The target was superoxide dismutase.

Target sequence: MHEPKPLSYTALDGLSERQLKEHHDVLYAGYVKKANEIEEKLKTADTASANATYSEFGELKREETFALNGIKLHEGYFANMSDQPNACEGLIRTLIERDFGSYEKWETEFKAAGIAGRGWVVLGYDFDEKCLRTILCDSHNQGGVWNMAALFIMDVYEHAYFLDYATARKAYIESFFKNLNWVHVNETLQRYQITV

Starting minibinder: MTKEELEEIGYDYRDELSEGGEFADLWEFLKEFIDLVLESELSEDDKDELIRLALTMFFIFAELDEIGEFDYDEVKEELMEEYEEKIEERNQ

A model of the two together, with the target as the first chain:
């Protein structure tokens, strides 16, 4: 049974308490609840009626990935922010410089993907090619690359910023970058035993 | 009507979304709520805040009901067009 993780801050620089509460307590918690409901329904779903055009089993399996990635992406997004933000240093800095040429080139590309995207922008580590990638995901279950660890996640769905920013996504992205938790990113690299 | 009274109407709307009303009826309720806010005596800032709150609640519902009757991207585009139109009318 999935359980929601608590939010470790109430407000951030440019992200109001109300915006964060709607995002975390309603939407993210809603995905946790949805995942539990789907897993319960799958226990008794009729697999014999599976059908490519439409079947309850087929729709539950599609919904399953959407809900699970909704959980994982939001947890990563919230963990990549902090009310005590810190600088991009250590192993992640080394990898960004190696794979993108400079931090500034990576940041420019990442923000551009945030303007272009409809869901998520993810900095990930490709275990097969042993390099970082910036990935544009237009939904929770679209755009991901298999055998890749998500390291740094920015939500650009309107639900993440519309209360505070309305249509001003660029201003939201600048505010997101004021609240970054790079220590968490480096801890994730360590947990996955990723090295230069 | 006070800001708090309008907020309560907005939260009742979210509760109706949670109870599984038909999406088309909830869409029309959202439009009626926006009109109610725009016709109120609230400041322009408070009107804008309440409209953004209502739209944010609706975006959240549409995502949680991703196998619903409406295409999320189409609903979002319609809402954004209506929001922008209402803002332009208010600024004239």
């Amino acid at each position: 049974m999935h359980e929601p993780k608590p939010l470790s801050y109430t407000a951030l620089d440019g992200l109001s308490e109300r915006q964060l509460k709607e995002h975390h307590d309603v939407l993210y918690a809603g995905y946790v609840k949805k995942a539990n409901e789907i897993e319960e329904k799958l226990k008794t779903a009729d697999t014999a009626s599976a059908n490519a055009t439409y079947s309850e089993f087929g729709e539950l399996k599609r919904e399953e990935t959407f809900a699970l990635n909704g959980i994982k992406l939001h947890e990563g997004y919230f963990a990549n922010m902090s009310d005590q933000p810190n600088a991009c240093e250590g192993l992640i800095r080394t990898l960004i410089e190696r794979d993108f040429g400079s931090y500034e080139k990576w940041e420019t590309e990442f923000k551009a993907a945030g303007i272009a995207g409809r869901g998520w922008v993810v900095l990930g580590y490709d275990f097969d090619e042993k390099c970082l990638r910036t990935i544009l995901c237009d939904s929770h279950n679209q755009g991901g690359v298999w055998n890749m660890a998500a390291l740094f996640i920015m939500d650009v769905y309107e639900h993440a910023y519309f209360l505070d920013y309305a249509t001003a996504r660029k201003a939201y992205i600048e505010s997101f970058f004021k609240n970054l938790n790079w220590v968490h990113v480096n801890e994730t690299l360590q947990r996955y035993q990723i090295t230069v | 009507m006070t800001k708090e009274e309008l907020e309560e109407i907005g939260y009742d709307y979210r509760d109706e979304l949670s109870e599984g009303g038909e999406f088309a009826d909830l869409w029309e309720f959202l439009k009626e709520f926006i009109d109610l806010v725009l016709e109120s005596e609230l400041s322009e800032d408070d009107k804008d805040e309440l409209i953004r709150l209502a739209l944010t609640m609706f975006f959240i519902f549409a995502e949680l009901d991703e196998i619903g009757e409406f295409d999320y991207d189409e609903v979002k585009e319609e809402l954004m067009e209506e929001y922008e139109e209402k803002i332009e009318e208010r600024n004239q």

All complexes described here were modeled, so every binding outcome is a prediction rather than a measurement.

## Trial 1: I60V and E84P

Introducing I60V and E84P had a negative predicted effect. The binder's Ile60, in helix 3, had rested against the target's Glu22, Val26 and Leu27, and the shorter valine no longer reached Glu22. Proline may also have disturbed helix 4, so either mutation could have been responsible. The starting design remained the current lead.

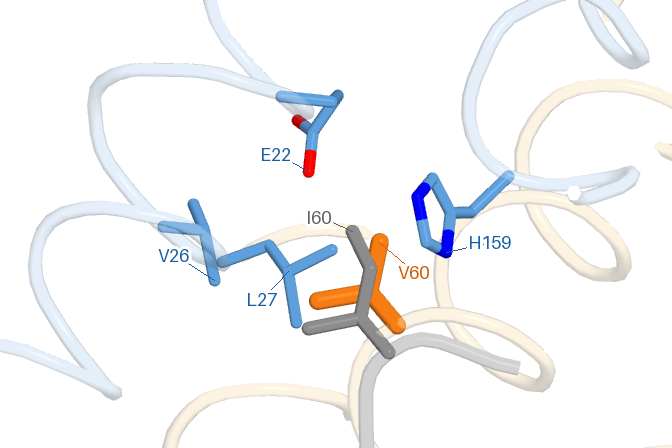
I60V near the target's Glu22, Val26 and Leu27, with the old side chain gray, the new one orange and target residues blue. In every panel, a dashed line is a polar contact in that particular model; the discussion ignores those that don't recur across predictions.

## Trial 2: R52K and E63D

R52K and E63D preserved both charges, but their predicted effect was strongly negative. In helix 3, the binder's Arg52 had hydrogen-bonded to the target backbone at Leu163 and Asp164, and its Glu63 to the target's Tyr31 and His159. The mutant could not be placed reliably, suggesting that reach and geometry mattered beyond charge.

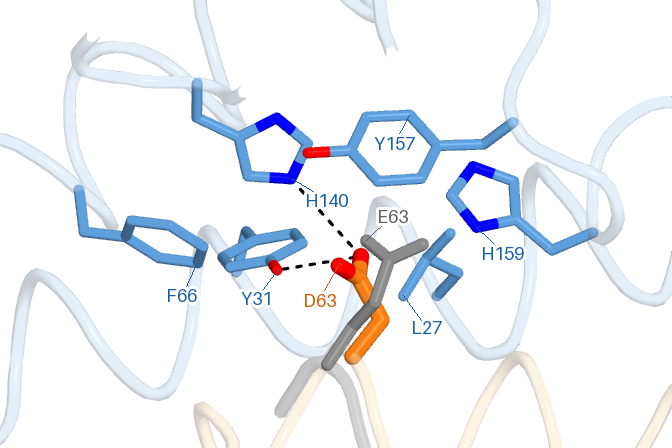
E63D with the target's Tyr31, Tyr157 and His159.

## Trial 3: F59H and E66D

The predicted effect of F59H with E66D was negative. The binder's Phe59 had nestled against the target's Glu158, His159 and Phe162, whereas the smaller, more polar histidine only grazed Glu158. Shortening loop residue 66 also removed its contact with the target's Phe66. Reduced packing was a plausible cause.

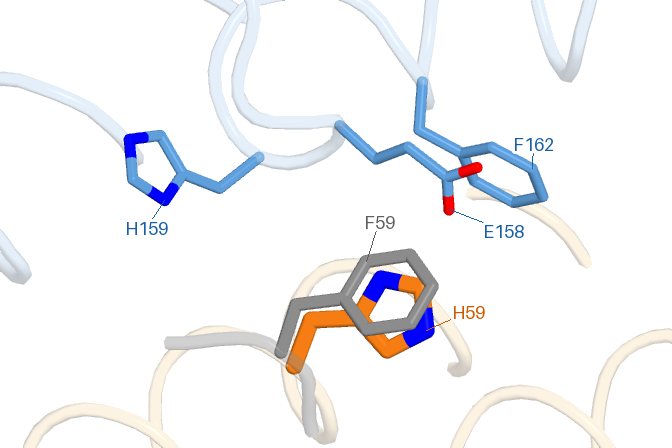
F59H beside the target's Glu158, His159 and Phe162.

## Trial 4: E7Y, Y11V and E63L

Together, E7Y, Y11V and E63L produced a large negative predicted effect, and no dependable binding arrangement emerged. Tyrosine could not reproduce the salt bridge from the binder's Glu7 to the target's Arg18, nor could leucine supply the hydrogen bonds of binder Glu63. Either loss may have contributed.

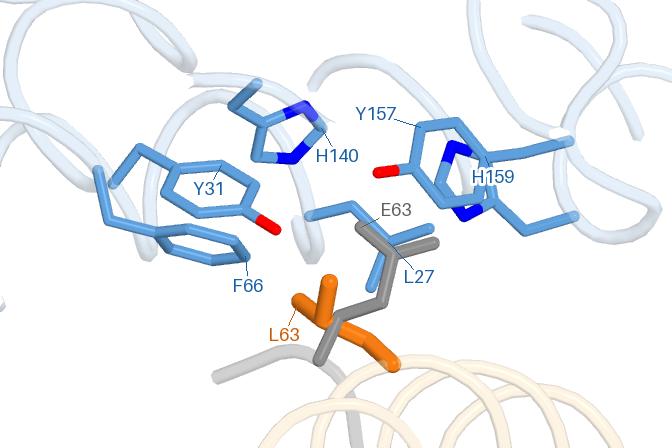
E63L among the target's Leu27, Tyr31 and His159.

## Trial 5: R52S, L53F and K76E

For R52S, L53F and K76E, the predicted effect was negative. The binder's placement became uncertain, leaving only the old contacts as clues. Serine lacked arginine's reach across the target's Phe162, Leu163 and Ala166, while K76E reversed a charge that had paired with the target's Glu158.

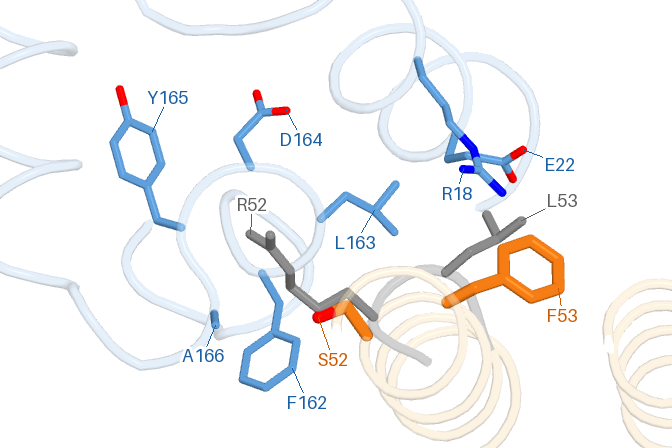
R52S and L53F near the target's Phe162, Leu163 and Asp164.

## Trial 6: F59Y and E66I

F59Y and E66I had a roughly neutral predicted effect and were not kept. The binder's Tyr59 held only Glu158 of its three target partners, and its Ile66 had no lasting contact. A new contact between binder Leu53 and target Arg18 may have helped offset the losses.

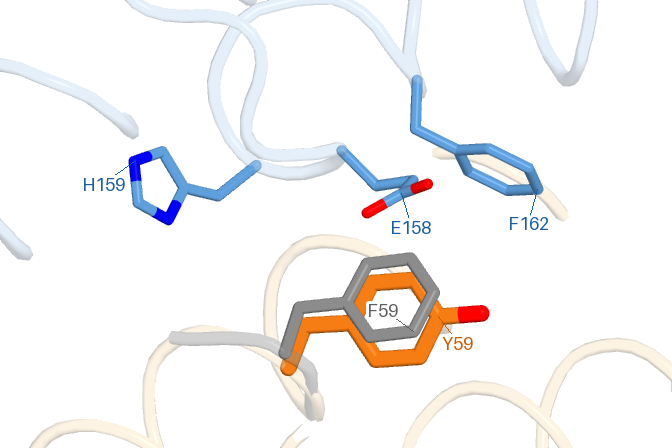
F59Y alongside the target's Glu158, His159 and Phe162.

## Trial 7: E49Q and E89K

With E49Q and E89K, the predicted effect was strongly positive, and this variant became the current lead. The binder's Gln49 gave up a salt bridge to the target's Arg18, while position 89 made no steady contact before or after. Elsewhere, binder Leu53 switched from target Leu163 to Arg18, and binder Phe61 met target Val26. With other polar contacts also lost, these changes did not readily explain the gain.

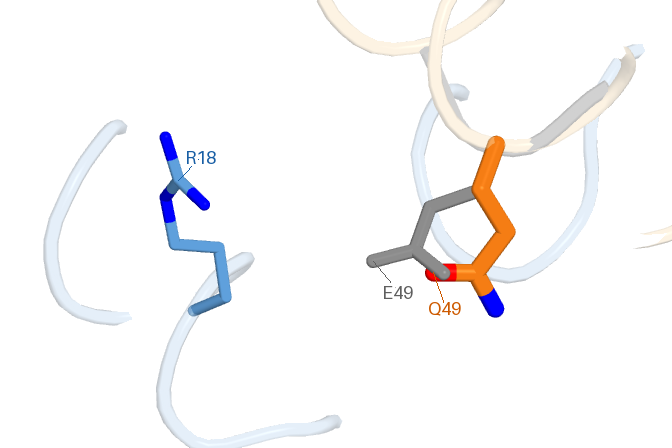
E49Q next to the target's Arg18.

## Trial 8: Y11E, Y83M and E88H

Y11E, Y83M and E88H had a strongly negative predicted effect. In helix 4, the binder's Tyr83 had covered the target's Phe162, Ala166 and Thr167, and its Glu88 had hydrogen-bonded to that threonine. Neither replacement stayed in contact, which apparently outweighed a new salt bridge from binder Glu11 to target Arg18.

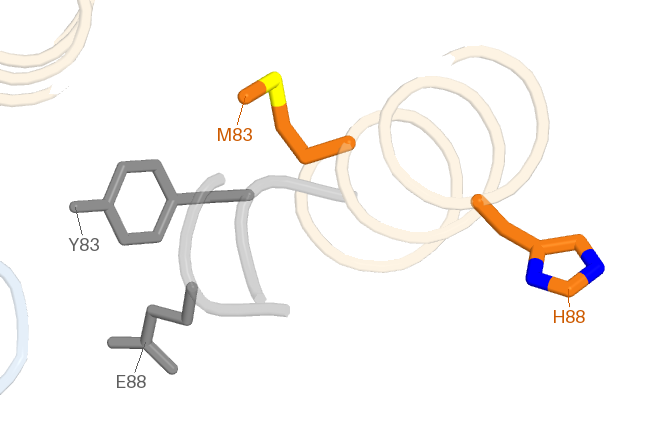
Y83M and E88H, with the old binder superimposed on the new pose.

## Trial 9: R14H and F61D

A large negative predicted effect followed R14H and F61D. Histidine dropped the salt bridge between helix 1 and the target's Glu22, as might be expected of a shorter, mostly uncharged side chain. Aspartate lost the nonpolar contact with the target's Val26. Their separate costs remained unknown.

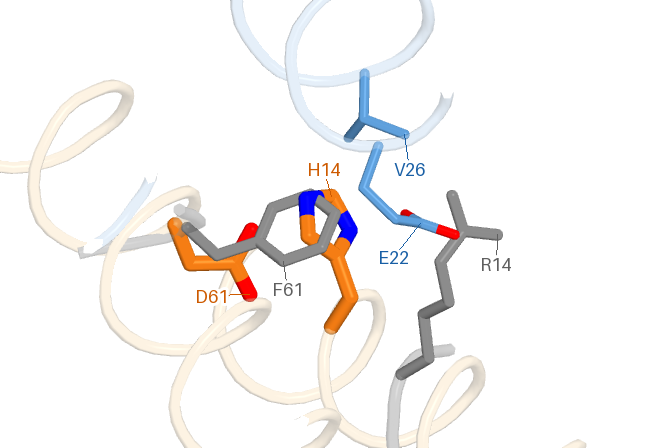
R14H and F61D with the target's Glu22 and Val26.

## Trial 10: Q49L, M80F, Y83R and E84Y

Combining Q49L, M80F, Y83R and E84Y gave a sharply negative predicted effect. Binder position 49 still only brushed the target's Leu163, but all three mutated helix 4 positions lost their hold on the target surface around Phe162 and Thr167. As in trial 8, disengaging this helix appeared costly.

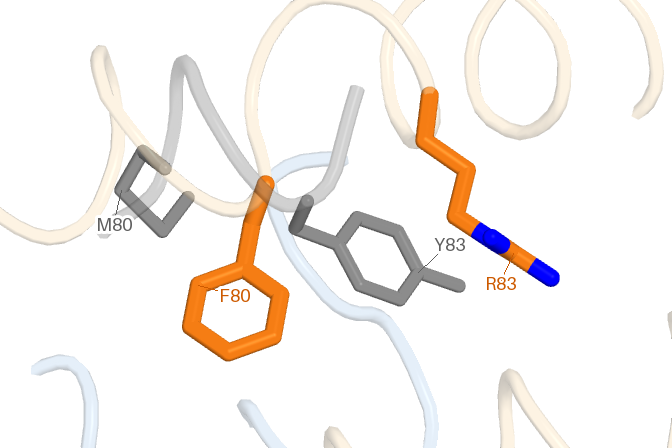
M80F and Y83R, with the old binder overlaid on the new pose.

## Trial 11: Q49L, L55F and E84D

The predicted effect was negative for Q49L, L55F and E84D. The binder's Leu49 gained packing against the target's Leu163, and its Phe55 retained contact with Phe162, but its shorter Asp84 scarcely reached Thr167. These mixed changes offered no clear explanation.

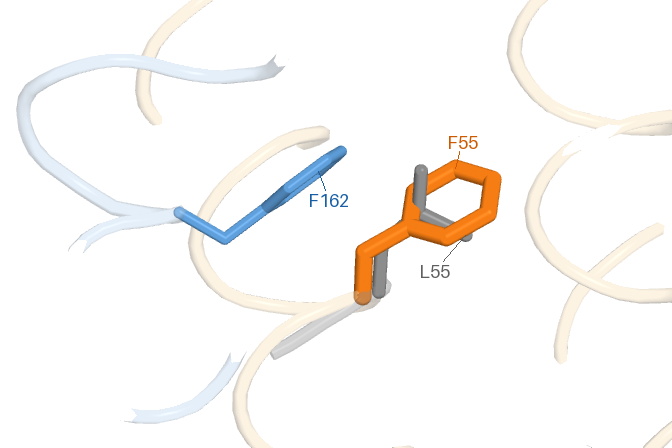
L55F beside the target's Phe162.

## Trial 12: G10W, E66H, I67G and V75G

G10W, E66H, I67G and V75G had a positive predicted effect, and all four entered the current lead. In helix 1, Trp10 laid a broad ring against the target's Glu22, where glycine had offered no side chain. In the binder's loop, His66 traded a salt bridge with target Lys34 for a hydrogen bond to target Glu63 and packing against that residue and Phe66. The new glycines made little or no contact, so the rings were plausible contributors, though neither was tested alone.

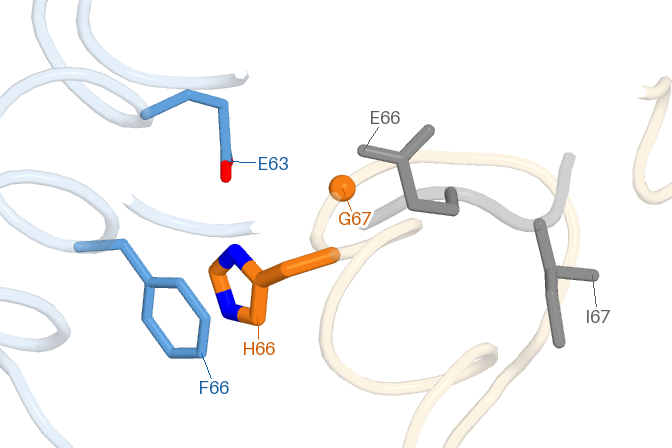
E66H and I67G near the target's Glu63 and Phe66, with the old binder superimposed on the new pose.

## Trial 13: E63Y and L64F

The pair E63Y and L64F brought a strongly negative predicted effect. Both rings preserved the earlier packing, but binder position 63 lost its hydrogen bonds to the target's Tyr31 and His159, and position 64 its backbone hydrogen bond to Lys34. Added bulk seemed a poor substitute for the original fit.

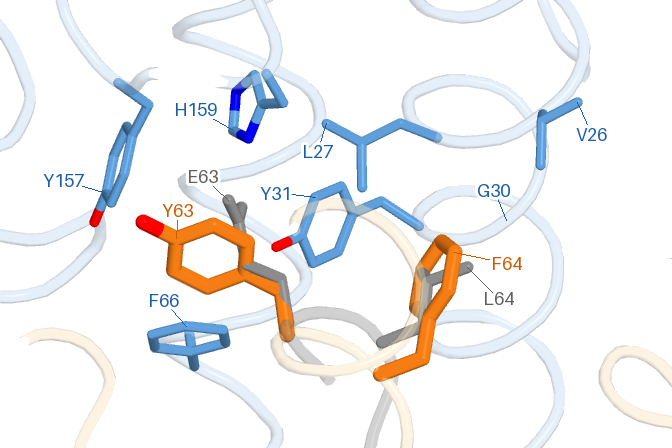
E63Y and L64F among the target's Leu27, Tyr31, Tyr157 and His159.

## Trial 14: R14L, T56L, E63I and Y83K

For R14L, T56L, E63I and Y83K, the predicted effect was large and negative. The binder's Leu56 and Ile63 found new packing partners, but the hydrogen bonds at position 63 vanished. So did position 14's salt bridge to target Glu22 and position 83's contacts. The extra nonpolar contact apparently could not compensate.

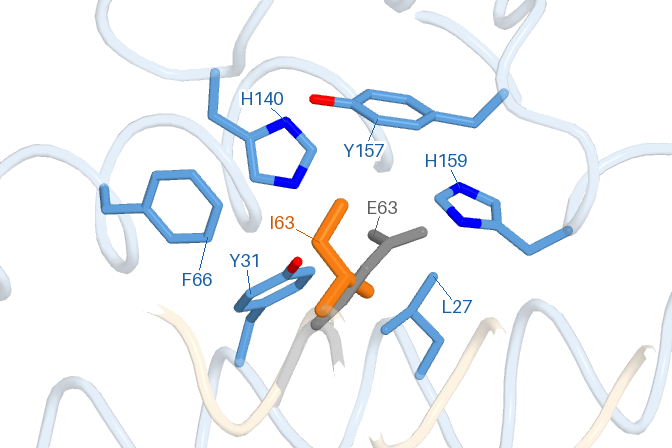
E63I with the target's Leu27, Phe66, Tyr157 and His159.

## Trial 15: Y13K, Q49E and K86F

Y13K, Q49E and K86F yielded a positive predicted effect and were carried forward. The binder's restored Glu49 renewed its salt bridge with the target's Arg18, while positions 13 and 86 still had no steady target contact. The bridge may have helped, but trial 7 had improved while losing it, so its own value remained uncertain.

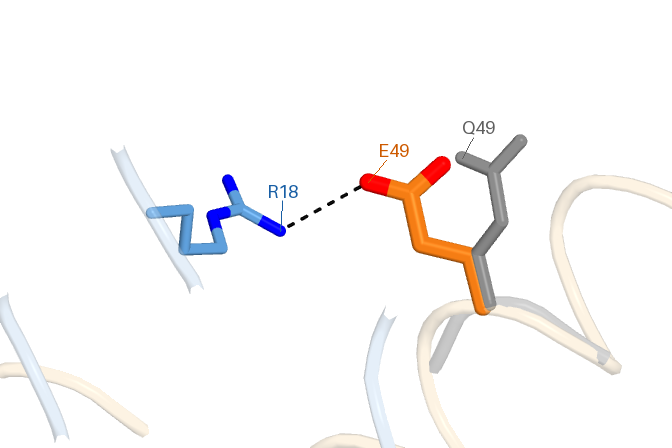
Q49E next to the target's Arg18.

## Trial 16: G20Y and F59R

The predicted effect of G20Y with F59R was strongly negative. The binder's Arg59 kept phenylalanine's partners and added a salt bridge to target Glu158, while its loop residue 20 lost a glancing contact with Lys33. Packing by binder Trp10, Arg52 and Thr56 diminished, perhaps reflecting an altered fit, but the contacts did not fully explain the drop.

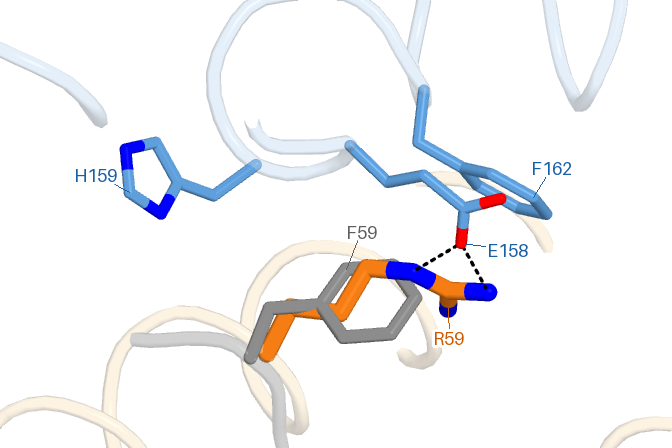
F59R beside the target's Glu158, His159 and Phe162.

## The resulting design

The best design came from trial 15 and was predicted to bind far better than the start. It carried G10W, Y13K, E66H, I67G, V75G, K86F and E89K, with position 49 back to glutamate.

Final sequence: MTKEELEEIWYDKRDELSEGGEFADLWEFLKEFIDLVLESELSEDDKDELIRLALTMFFIFAELDHGGEFDYDEGKEELMEEYEEFIEKRNQ

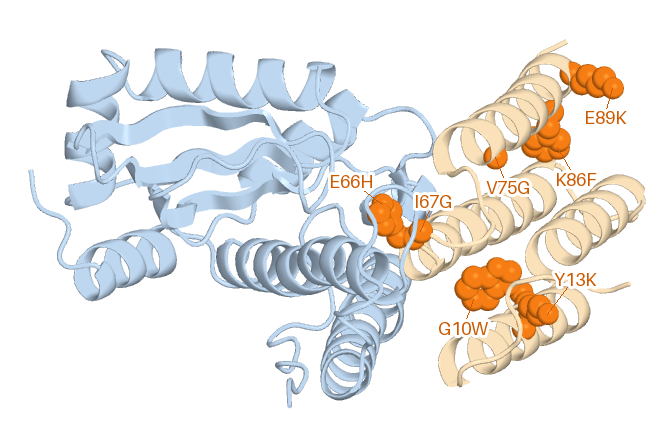
The final complex, with the target pale blue, the binder pale orange and side chains that differ from the start as orange spheres.

## What this target wants

The predictions favored an interface centered on binder helix 3. There, Glu63 supplied hydrogen bonds to target Tyr31 and His159, and the long Arg52 reached the target backbone at Leu163. An uncharged aromatic, phenylalanine or tyrosine, suited binder position 59, while the nonpolar Ile60, Phe61 and Leu64 covered the target surface around Val26 and Leu27.

On the flanks, the models favored complementary charges: binder Glu7 and Glu49 facing target Arg18, binder Arg14 facing Glu22, and binder Lys76 facing Glu158. The binder's Met80 and Tyr83 held helix 4 against target Phe162, and rings at positions 10 and 66 added packing.

Because mutations always came in groups, these individual roles were inferences. The clearest things to avoid were replacing the binder's Glu63, even with aspartate, and replacing its Tyr83: every trial that did either had a strongly negative predicted effect.